The target is a dinitrogenase iron-molybdenum cofactor biosynthesis domain-containing protein from the TACK group.

Target sequence: MGKVRVALPTKDDKGLDDEVSEMFGKAKTITIVDISDGKIEEVKMIQNPAASFRFGAGPIVVKTLVDMRTDVIVAGELGPGASALIEDHKMCKVTVKPGTRVREAIKIAEPRFVKIRSRDFEDSSS

Starting minibinder sequence: SKKNRKRIRYILYYLAYQLGDDSFKDIFESNDGNGVELAKAIKKSASDSISDDAADALGLIEFALENGIDDEQTLEMVLSLFRRIKSQ

Computed backbone of the complex, before any changes:
């Protein structure tokens, strides 16, 4: 059945109890949530490789998430460069308020998981 | 690939040229085309006047060069950001 990889820029290493970061590109960590058949299968954290970059952190995060085969990004506001790259790579972006708990953010994004699987199989052409 | 690294470095040189600071040319020549050092020099010199689109491109370029990343997908990302700069 379908698997969905969700990435959230986060404040720490608290997994599902962590919070979505105020800043997309300069988040301390990125929480990765793998979901299979509507159930959370794995939660892991990586250090944000862009955190030390003065400029261009947003695109660096997007590059990292593309390499990890991310399907959904759940975050606050993005800059135009990061947004353009997300669109180019057909990732879905779901906007939530900074400070939202990861567990709650996943529930907010769940309606989009079905559409993402359809796009992946249909060779989406936006 | 070696060709993609050269194209990424060319974009750095174009950005440095547009900023009009000859010290970037000295860094490039003295370091045998060391793109990481050039990217850092550009960011240091232009930080207050650089557009968000230029900053995005420079950051991704620095990241790619620092980590030895030169695949086609990364080059296309750099080019996408670069096109945003040129359209302004």
């Amino acid at each position: 059945m379908g698997k969905v990889r969700v990435a959230l820029p986060t404040k720490d290493d608290k997994g599902l109890d962590d919070e979505v970061s105020e800043m997309f590109g300069k988040a301390k960590t990125i929480t990765i949530v793998d979901i299979s058949d509507g159930k959370i299968e794995e939660v892991k954290m990586i250090q944000n490789p862009a955190a030390s970059f003065r400029f261009g952190a947003g695109p660096i995060v997007v590059k990292t998430l593309v390499d990890m085969r991310t399907d959904v990004i759940v975050a606050g506001e993005l800059g135009p460069g990061a947004s353009a790259l997300i669109e180019d790579h057909k990732m879905c972006k779901v906007t939530v308020k900074p400070g939202t708990r990861v567990r709650e953010a996943i529930k907010i994004a769940e309606p989009r998981f079905v559409k993402i699987r359809s796009r992946d199989f249909e060779d989406s052409s936006s | 690939s070696k060709k993609n690294r050269k194209r990424i470095r060319y974009i750095l040189y174009y950005l440095a040229y547009q900023l009009g600071d000859d010290s970037f040319k000295d860094i490039f020549e003295s370091n045998d085309g060391n793109g990481v050092e050039l990217a850092k020099a550009i960011k240091k010199s232009a930080s207050d006047s650089i557009s968000d689109d230029a900053a995005d491109a420079l950051g991704l370029i620095e990241f790619a060069l620092e980590n030895g990343i030169d695949d086609e997908q990364t080059l296309e990302m750099v080019l996408s950001l670069f096109r945003r700069i040129k359209s302004q």

All structures and effects on binding described here are computed rather than measured.

In the S47W/D53F/R84H mutant, predicted recognition of the target is about equal to that of the starting design, which serves as the reference. Binder Trp47 touches the target's Phe55, as the serine did. Binder Phe53 lies against target Pro80 and Gly81, where the aspartate only grazed Pro80, and binder His84 trades Pro80 for target Ala84. Binder Asp56 gains a hydrogen bond to the Gly81 backbone, but binder Ile50 leaves Phe55. Gains and losses may cancel, and the swaps are not kept.

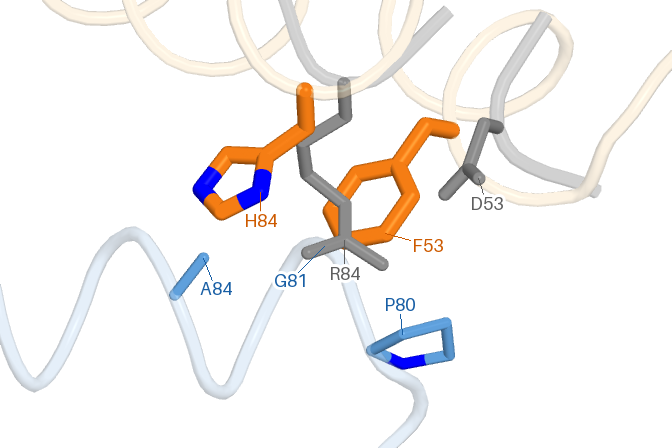
R84H and D53F near target Pro80, Gly81 and Ala84, with old side chains in gray, new ones in orange and target residues in blue. Here and below, any dashes link polar atoms that lie close in one sampled model; some don't hold up in repeat predictions, and the text doesn't count them.

When M77I is modeled, the complex is destabilized. From binder helix 5, Met77 spans the target's Lys63, Val66, Leu85 and His89, whereas the shorter, branched isoleucine misses Val66. Binder Ile50, Leu81 and Arg84 also lose contacts, and binder Asp71 comes close to the like-charged target Asp67. These wider changes may matter more than the local one.

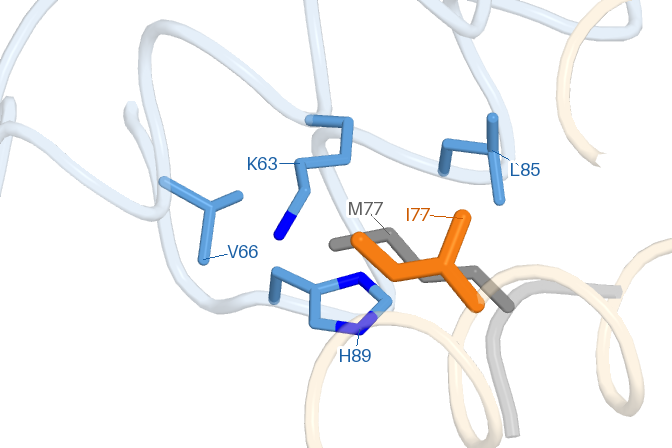
M77I with target Lys63, Val66, Leu85 and His89.

The K43Y/M77R/S80A mutant should bind far less tightly than the reference. No reliable arrangement of the complex emerges, so only the old contacts can be described: binder Lys43 lay against target Phe55, Met77 covered the patch around target Leu85, and Ser80 formed a hydrogen bond with target Asp88. An arginine would plausibly suit that largely nonpolar patch poorly, especially beside target Lys63, but no swap is isolated.

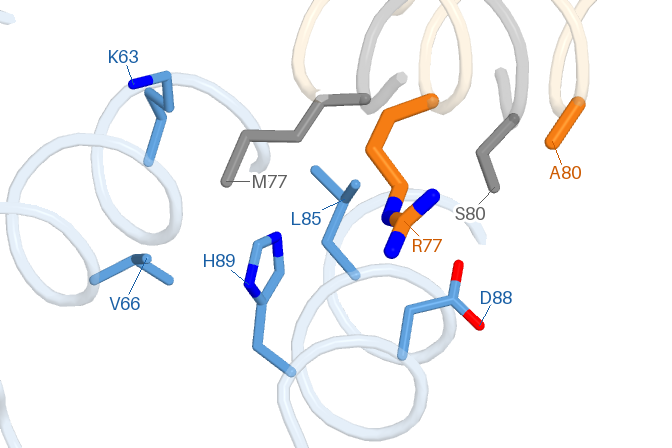
M77R and S80A with target Lys63, Val66, Leu85, Asp88 and His89.

In the K43S mutant, predicted recognition of the target is improved over the reference. Lys43, in binder helix 3, rested against the target's Phe55. With serine there, binder residues 43, 44 and 46 all form backbone hydrogen bonds to target Arg54, and binder Ala46 now touches Phe55. Removing the long, positive side chain probably lets the end of the helix settle closer to this target loop. The mutant becomes the reference.

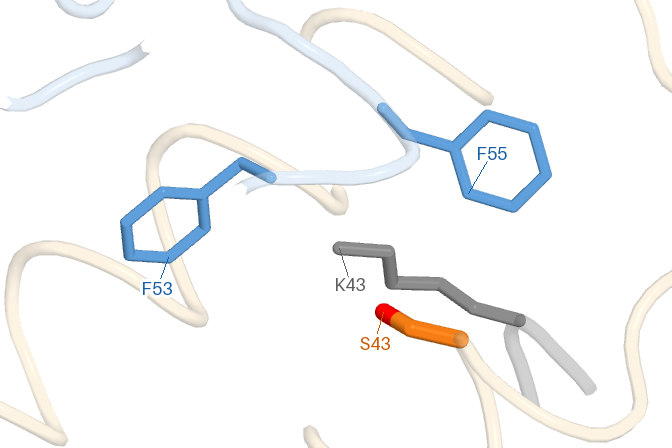
K43S with target Phe53 and Phe55.

Modeling S43G/A55G/L58F gives a less stable complex than the reference. Binder Gly43 keeps the bond to target Arg54, and binder Gly55 keeps a main-chain hydrogen bond with target Gly56. However, target Phe55 loses both the alanine methyl and Leu58, whose bulkier replacement finds no lasting contact. Binder Lys44 also releases Arg54, and Leu60 leaves target Pro59. Poorer cover of Phe55 is a possible cause, although the swaps cannot be separated.

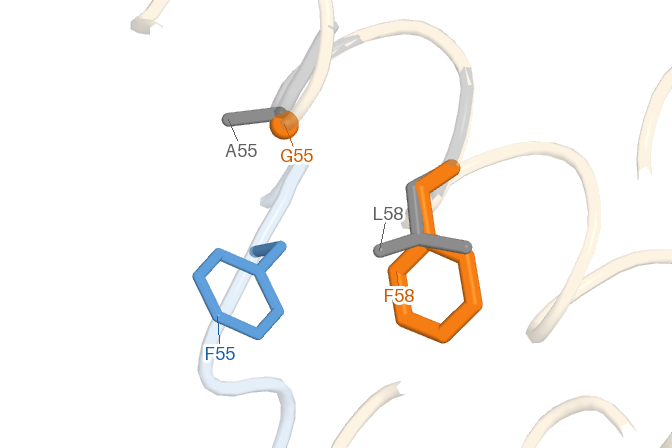
A55G and L58F with target Phe55.

The L60I mutant is expected to bind less tightly than the reference. Leu60, in binder helix 4, reaches Pro59, Ile60 and Lys63 on a target helix, but isoleucine retains only Pro59. The salt bridge from binder Asp48 to target Arg54 and the main-chain bond from binder Ala55 to target Gly56 also disappear. Branching next to the backbone seems to leave too little bulk where it would meet the target.

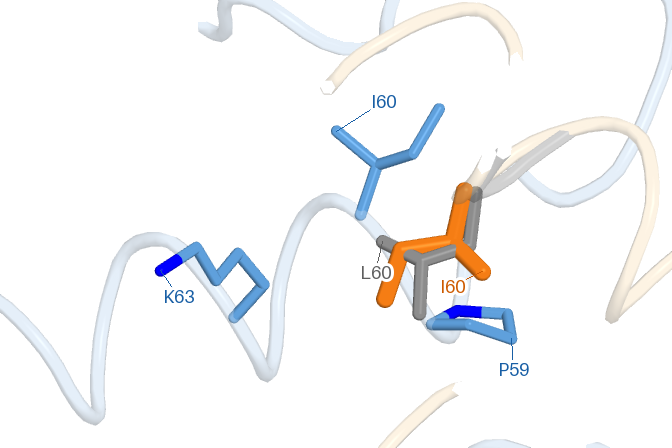
L60I with target Pro59, Ile60 and Lys63.

With A55G/L60F/I85V, computed recognition of the target is better than in the reference. Binder Phe60 spans target Pro59, Ile60 and Lys63, as leucine did, but offers a broader nonpolar face. Binder Gly55 gives up target Phe55 while keeping its main-chain bond, and binder position 85 stays clear of the target. Target Lys63 gains a hydrogen bond from binder Gln73 and loses its packing with binder Ile69 and Thr74. The new ring is a plausible source of the gain, but it is not tested alone. All three swaps pass into the new reference.

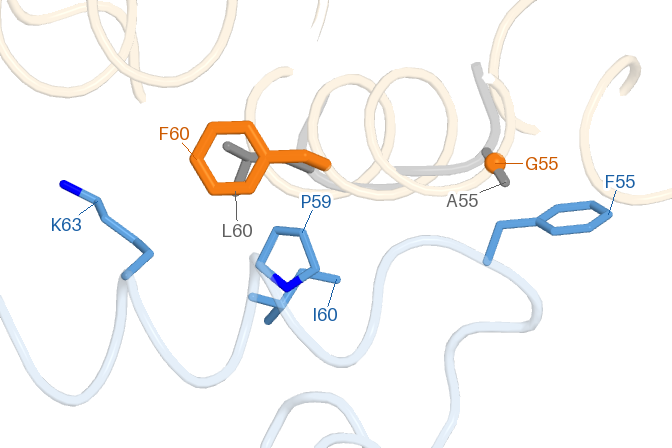
L60F and A55G with target Phe55, Pro59, Ile60 and Lys63.

When S80K is modeled, the stability of the complex is essentially unaffected. The hydrogen bond from binder Ser80 to target Asp88 becomes a salt bridge, and the lysine chain lies along target Ala84, Leu85 and Asp88. The cost of ordering and desolvating a flexible, charged side chain may offset these additions. Ser80 is retained.

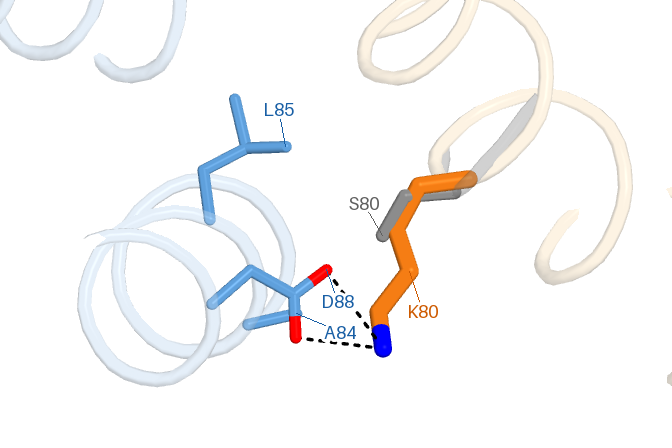
S80K with target Ala84, Leu85 and Asp88.

The K2R/S43A/F63Y mutant should bind about as well as the reference, which stays in place. Binder position 2 does not engage the target with either residue. Ala43 preserves the backbone bond to target Arg54, suggesting that a small side chain matters more here than the serine hydroxyl. Binder Tyr63 meets target Phe53 and Ile60 just as the phenylalanine did, and its hydroxyl finds no new partner.

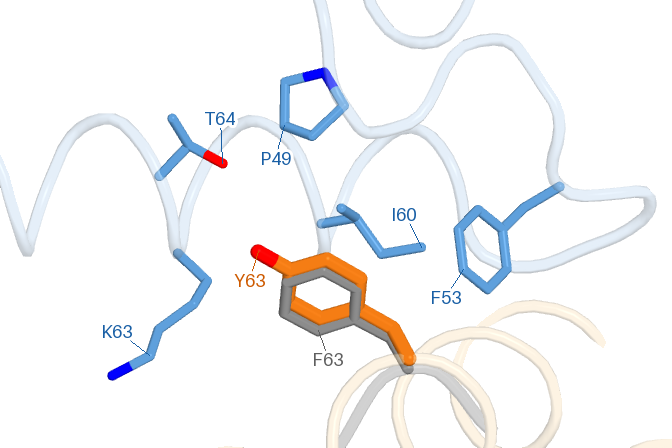
F63Y with target Pro49, Phe53, Ile60, Lys63 and Thr64.

In the Q73D mutant, predicted recognition of the target matches that of the reference. Binder Gln73 forms a hydrogen bond with target Lys63. Aspartate turns this into a salt bridge and also touches and hydrogen-bonds to target His89. Such polar pairs compete with water, which may be why the richer network brings no clear gain. The swap is not adopted.

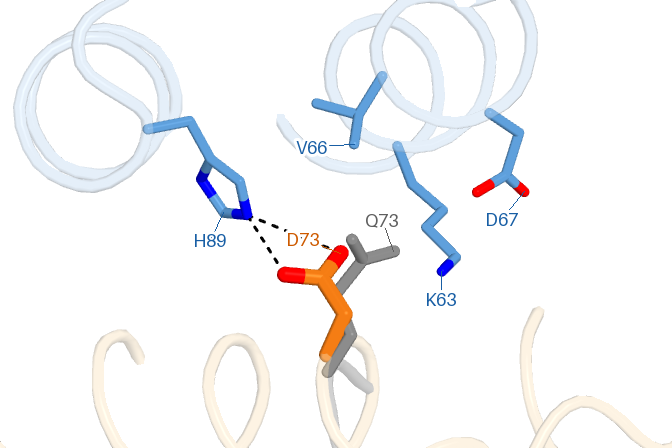
Q73D with target Lys63, Val66, Asp67 and His89.

When M77I is modeled again, now on the current reference, the complex is about as stable as with methionine. Isoleucine again keeps target Lys63, Leu85 and His89 and misses Val66, and binder Leu81 again loses target Gly81. The other losses and the like-charge approach seen earlier do not recur. The Val66 contact thus appears dispensable, and the cost of this swap seems to depend on the rest of the binder. Met77 stays.

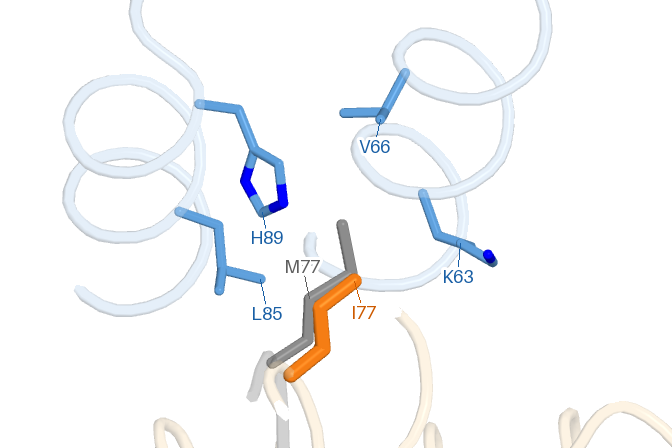
M77I in the current reference, with target Lys63, Val66, Leu85 and His89.

The F63K/M77K/L81A mutant is predicted to bind far less tightly than the reference. The binder finds no dependable placement on the target. In the reference, Phe63 covers target Phe53 and Ile60, Met77 lies across the Leu85 patch, and Leu81 touches target Pro59, Gly81 and Leu85. Replacing these with two lysines and an alanine probably strips away much of the nonpolar center of the interface, though each swap's share is unknown.

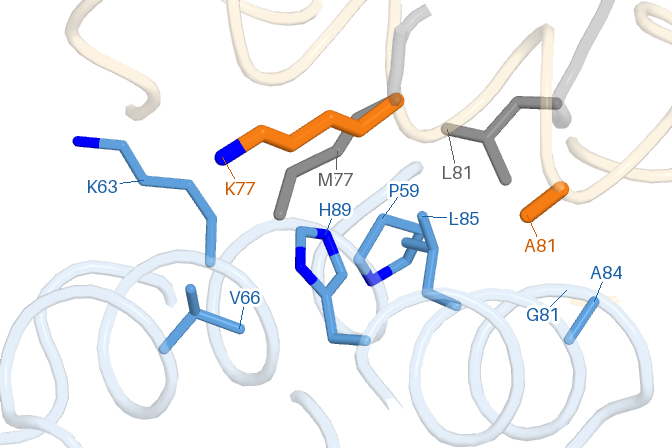
M77K and L81A with target Pro59, Lys63, Val66, Gly81, Ala84, Leu85 and His89.

In the I50V/G55K/G59I mutant, predicted recognition of the target is poorer than in the reference. Binder Val50 falls short of target Phe55. Binder Lys55 touches that ring but forfeits the main-chain bond to target Gly56, and binder Ile59 presses against target Phe53 and Phe55, which the glycine only brushed. The backbone bonds from binder residues 43, 44 and 46 to target Arg54 all vanish. Added bulk on helix 4 may hold the target loop away from the binder's main chain.

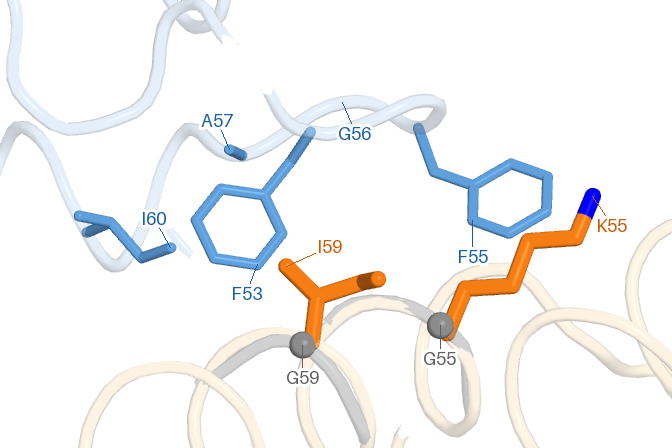
G59I and G55K with target Phe53, Phe55, Gly56, Ala57 and Ile60.

Modeling D52E leaves the stability of the complex about unchanged. Asp52, in binder helix 4, has no persistent partner on the target, while the longer glutamate reaches target Pro80. A charged side chain touching a proline probably buries little nonpolar surface, and the reference keeps its aspartate.

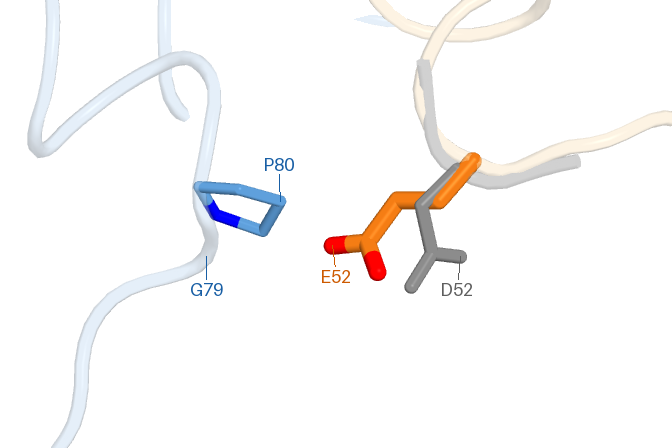
D52E with target Gly79 and Pro80.

The E62M/M77D/L81F mutant should bind much less tightly than the reference. Binder Met62 keeps the glutamate's contact with target Phe53, and binder Phe81 keeps those of the leucine. Binder Asp77 touches target Leu85 and hydrogen-bonds to His89, but no longer reaches Lys63 or Val66. Binder Phe60 loses target Ile60, Gln73 loses its bond to Lys63, and Arg84 leaves target Pro80. A carboxylate in a largely nonpolar site is a likely burden, although crowding by the new ring cannot be excluded.

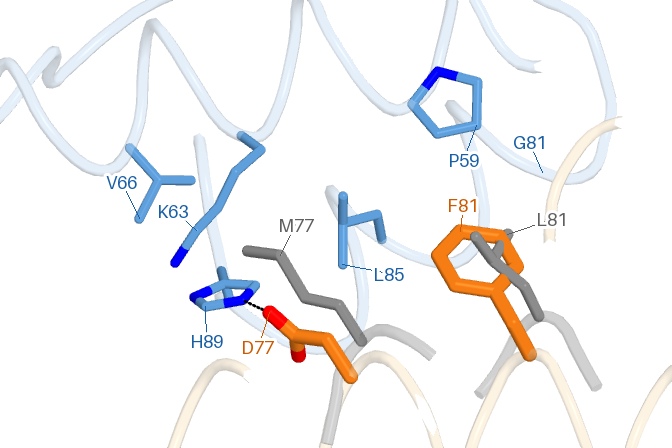
M77D and L81F with target Pro59, Lys63, Val66, Gly81, Leu85 and His89.

With A46W, computed recognition of the target is poorer than in the reference. In the binder loop after helix 3, tryptophan keeps both the backbone bond to target Arg54 and the contact with target Phe55 that alanine made. The contacts do not explain the decline.

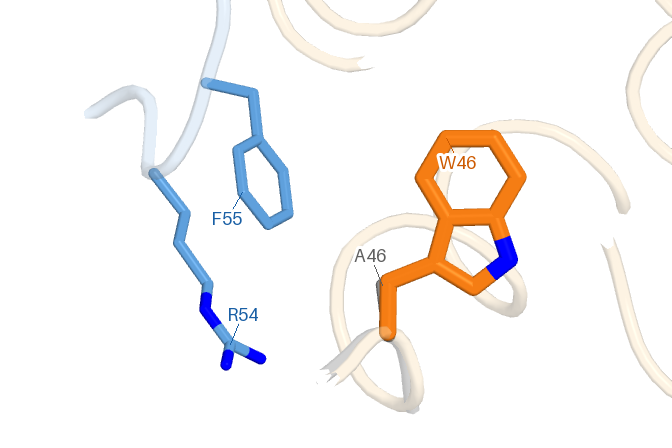
A46W with target Arg54 and Phe55.

The best design overall carries K43S/A55G/L60F/I85V. It is predicted to bind far better than the starting design, and its interface is modeled with confidence.

Final minibinder sequence: SKKNRKRIRYILYYLAYQLGDDSFKDIFESNDGNGVELAKAISKSASDSISDDAGDALGFIEFALENGIDDEQTLEMVLSLFRRVKSQ

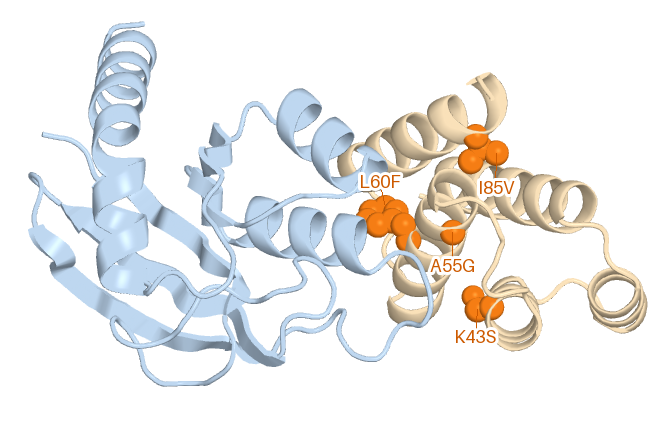
The final complex, with the target in pale blue, the binder in pale orange and side chains that differ from the start as orange spheres.

The predictions favor a binder that brings its main chain close to the target loop from Phe53 to Gly56. Serine, or apparently alanine, at binder position 43 permits backbone bonds from residues 43, 44 and 46 to target Arg54, which also pairs with binder Asp48. Binder Ala46, Ile50 and Leu58 surround target Phe55, and binder Gly55 bonds to target Gly56. Tryptophan at binder position 46 is disfavored, as is the combination that enlarges binder positions 55 and 59 while shortening 50.

Against the target helices, the predictions favor nonpolar side chains with enough reach. On the binder, these are phenylalanine or leucine rather than isoleucine at 60, an aromatic ring at 63, methionine at 77 (isoleucine is tolerated only in the later reference) and leucine at 81. Together they cover target Phe53, Pro59, Ile60, Val66 and Leu85 and the nonpolar stem of Lys63. Charge at binder position 77 is best avoided: every mutant carrying it fares far worse, though always alongside other swaps. Around this center, neutral hydrogen bonds from binder Gln73 and Thr74 to target Lys63, and from Ser80 to target Asp88, appear sufficient, since salt bridges from positions 73 or 80 add no clear predicted affinity.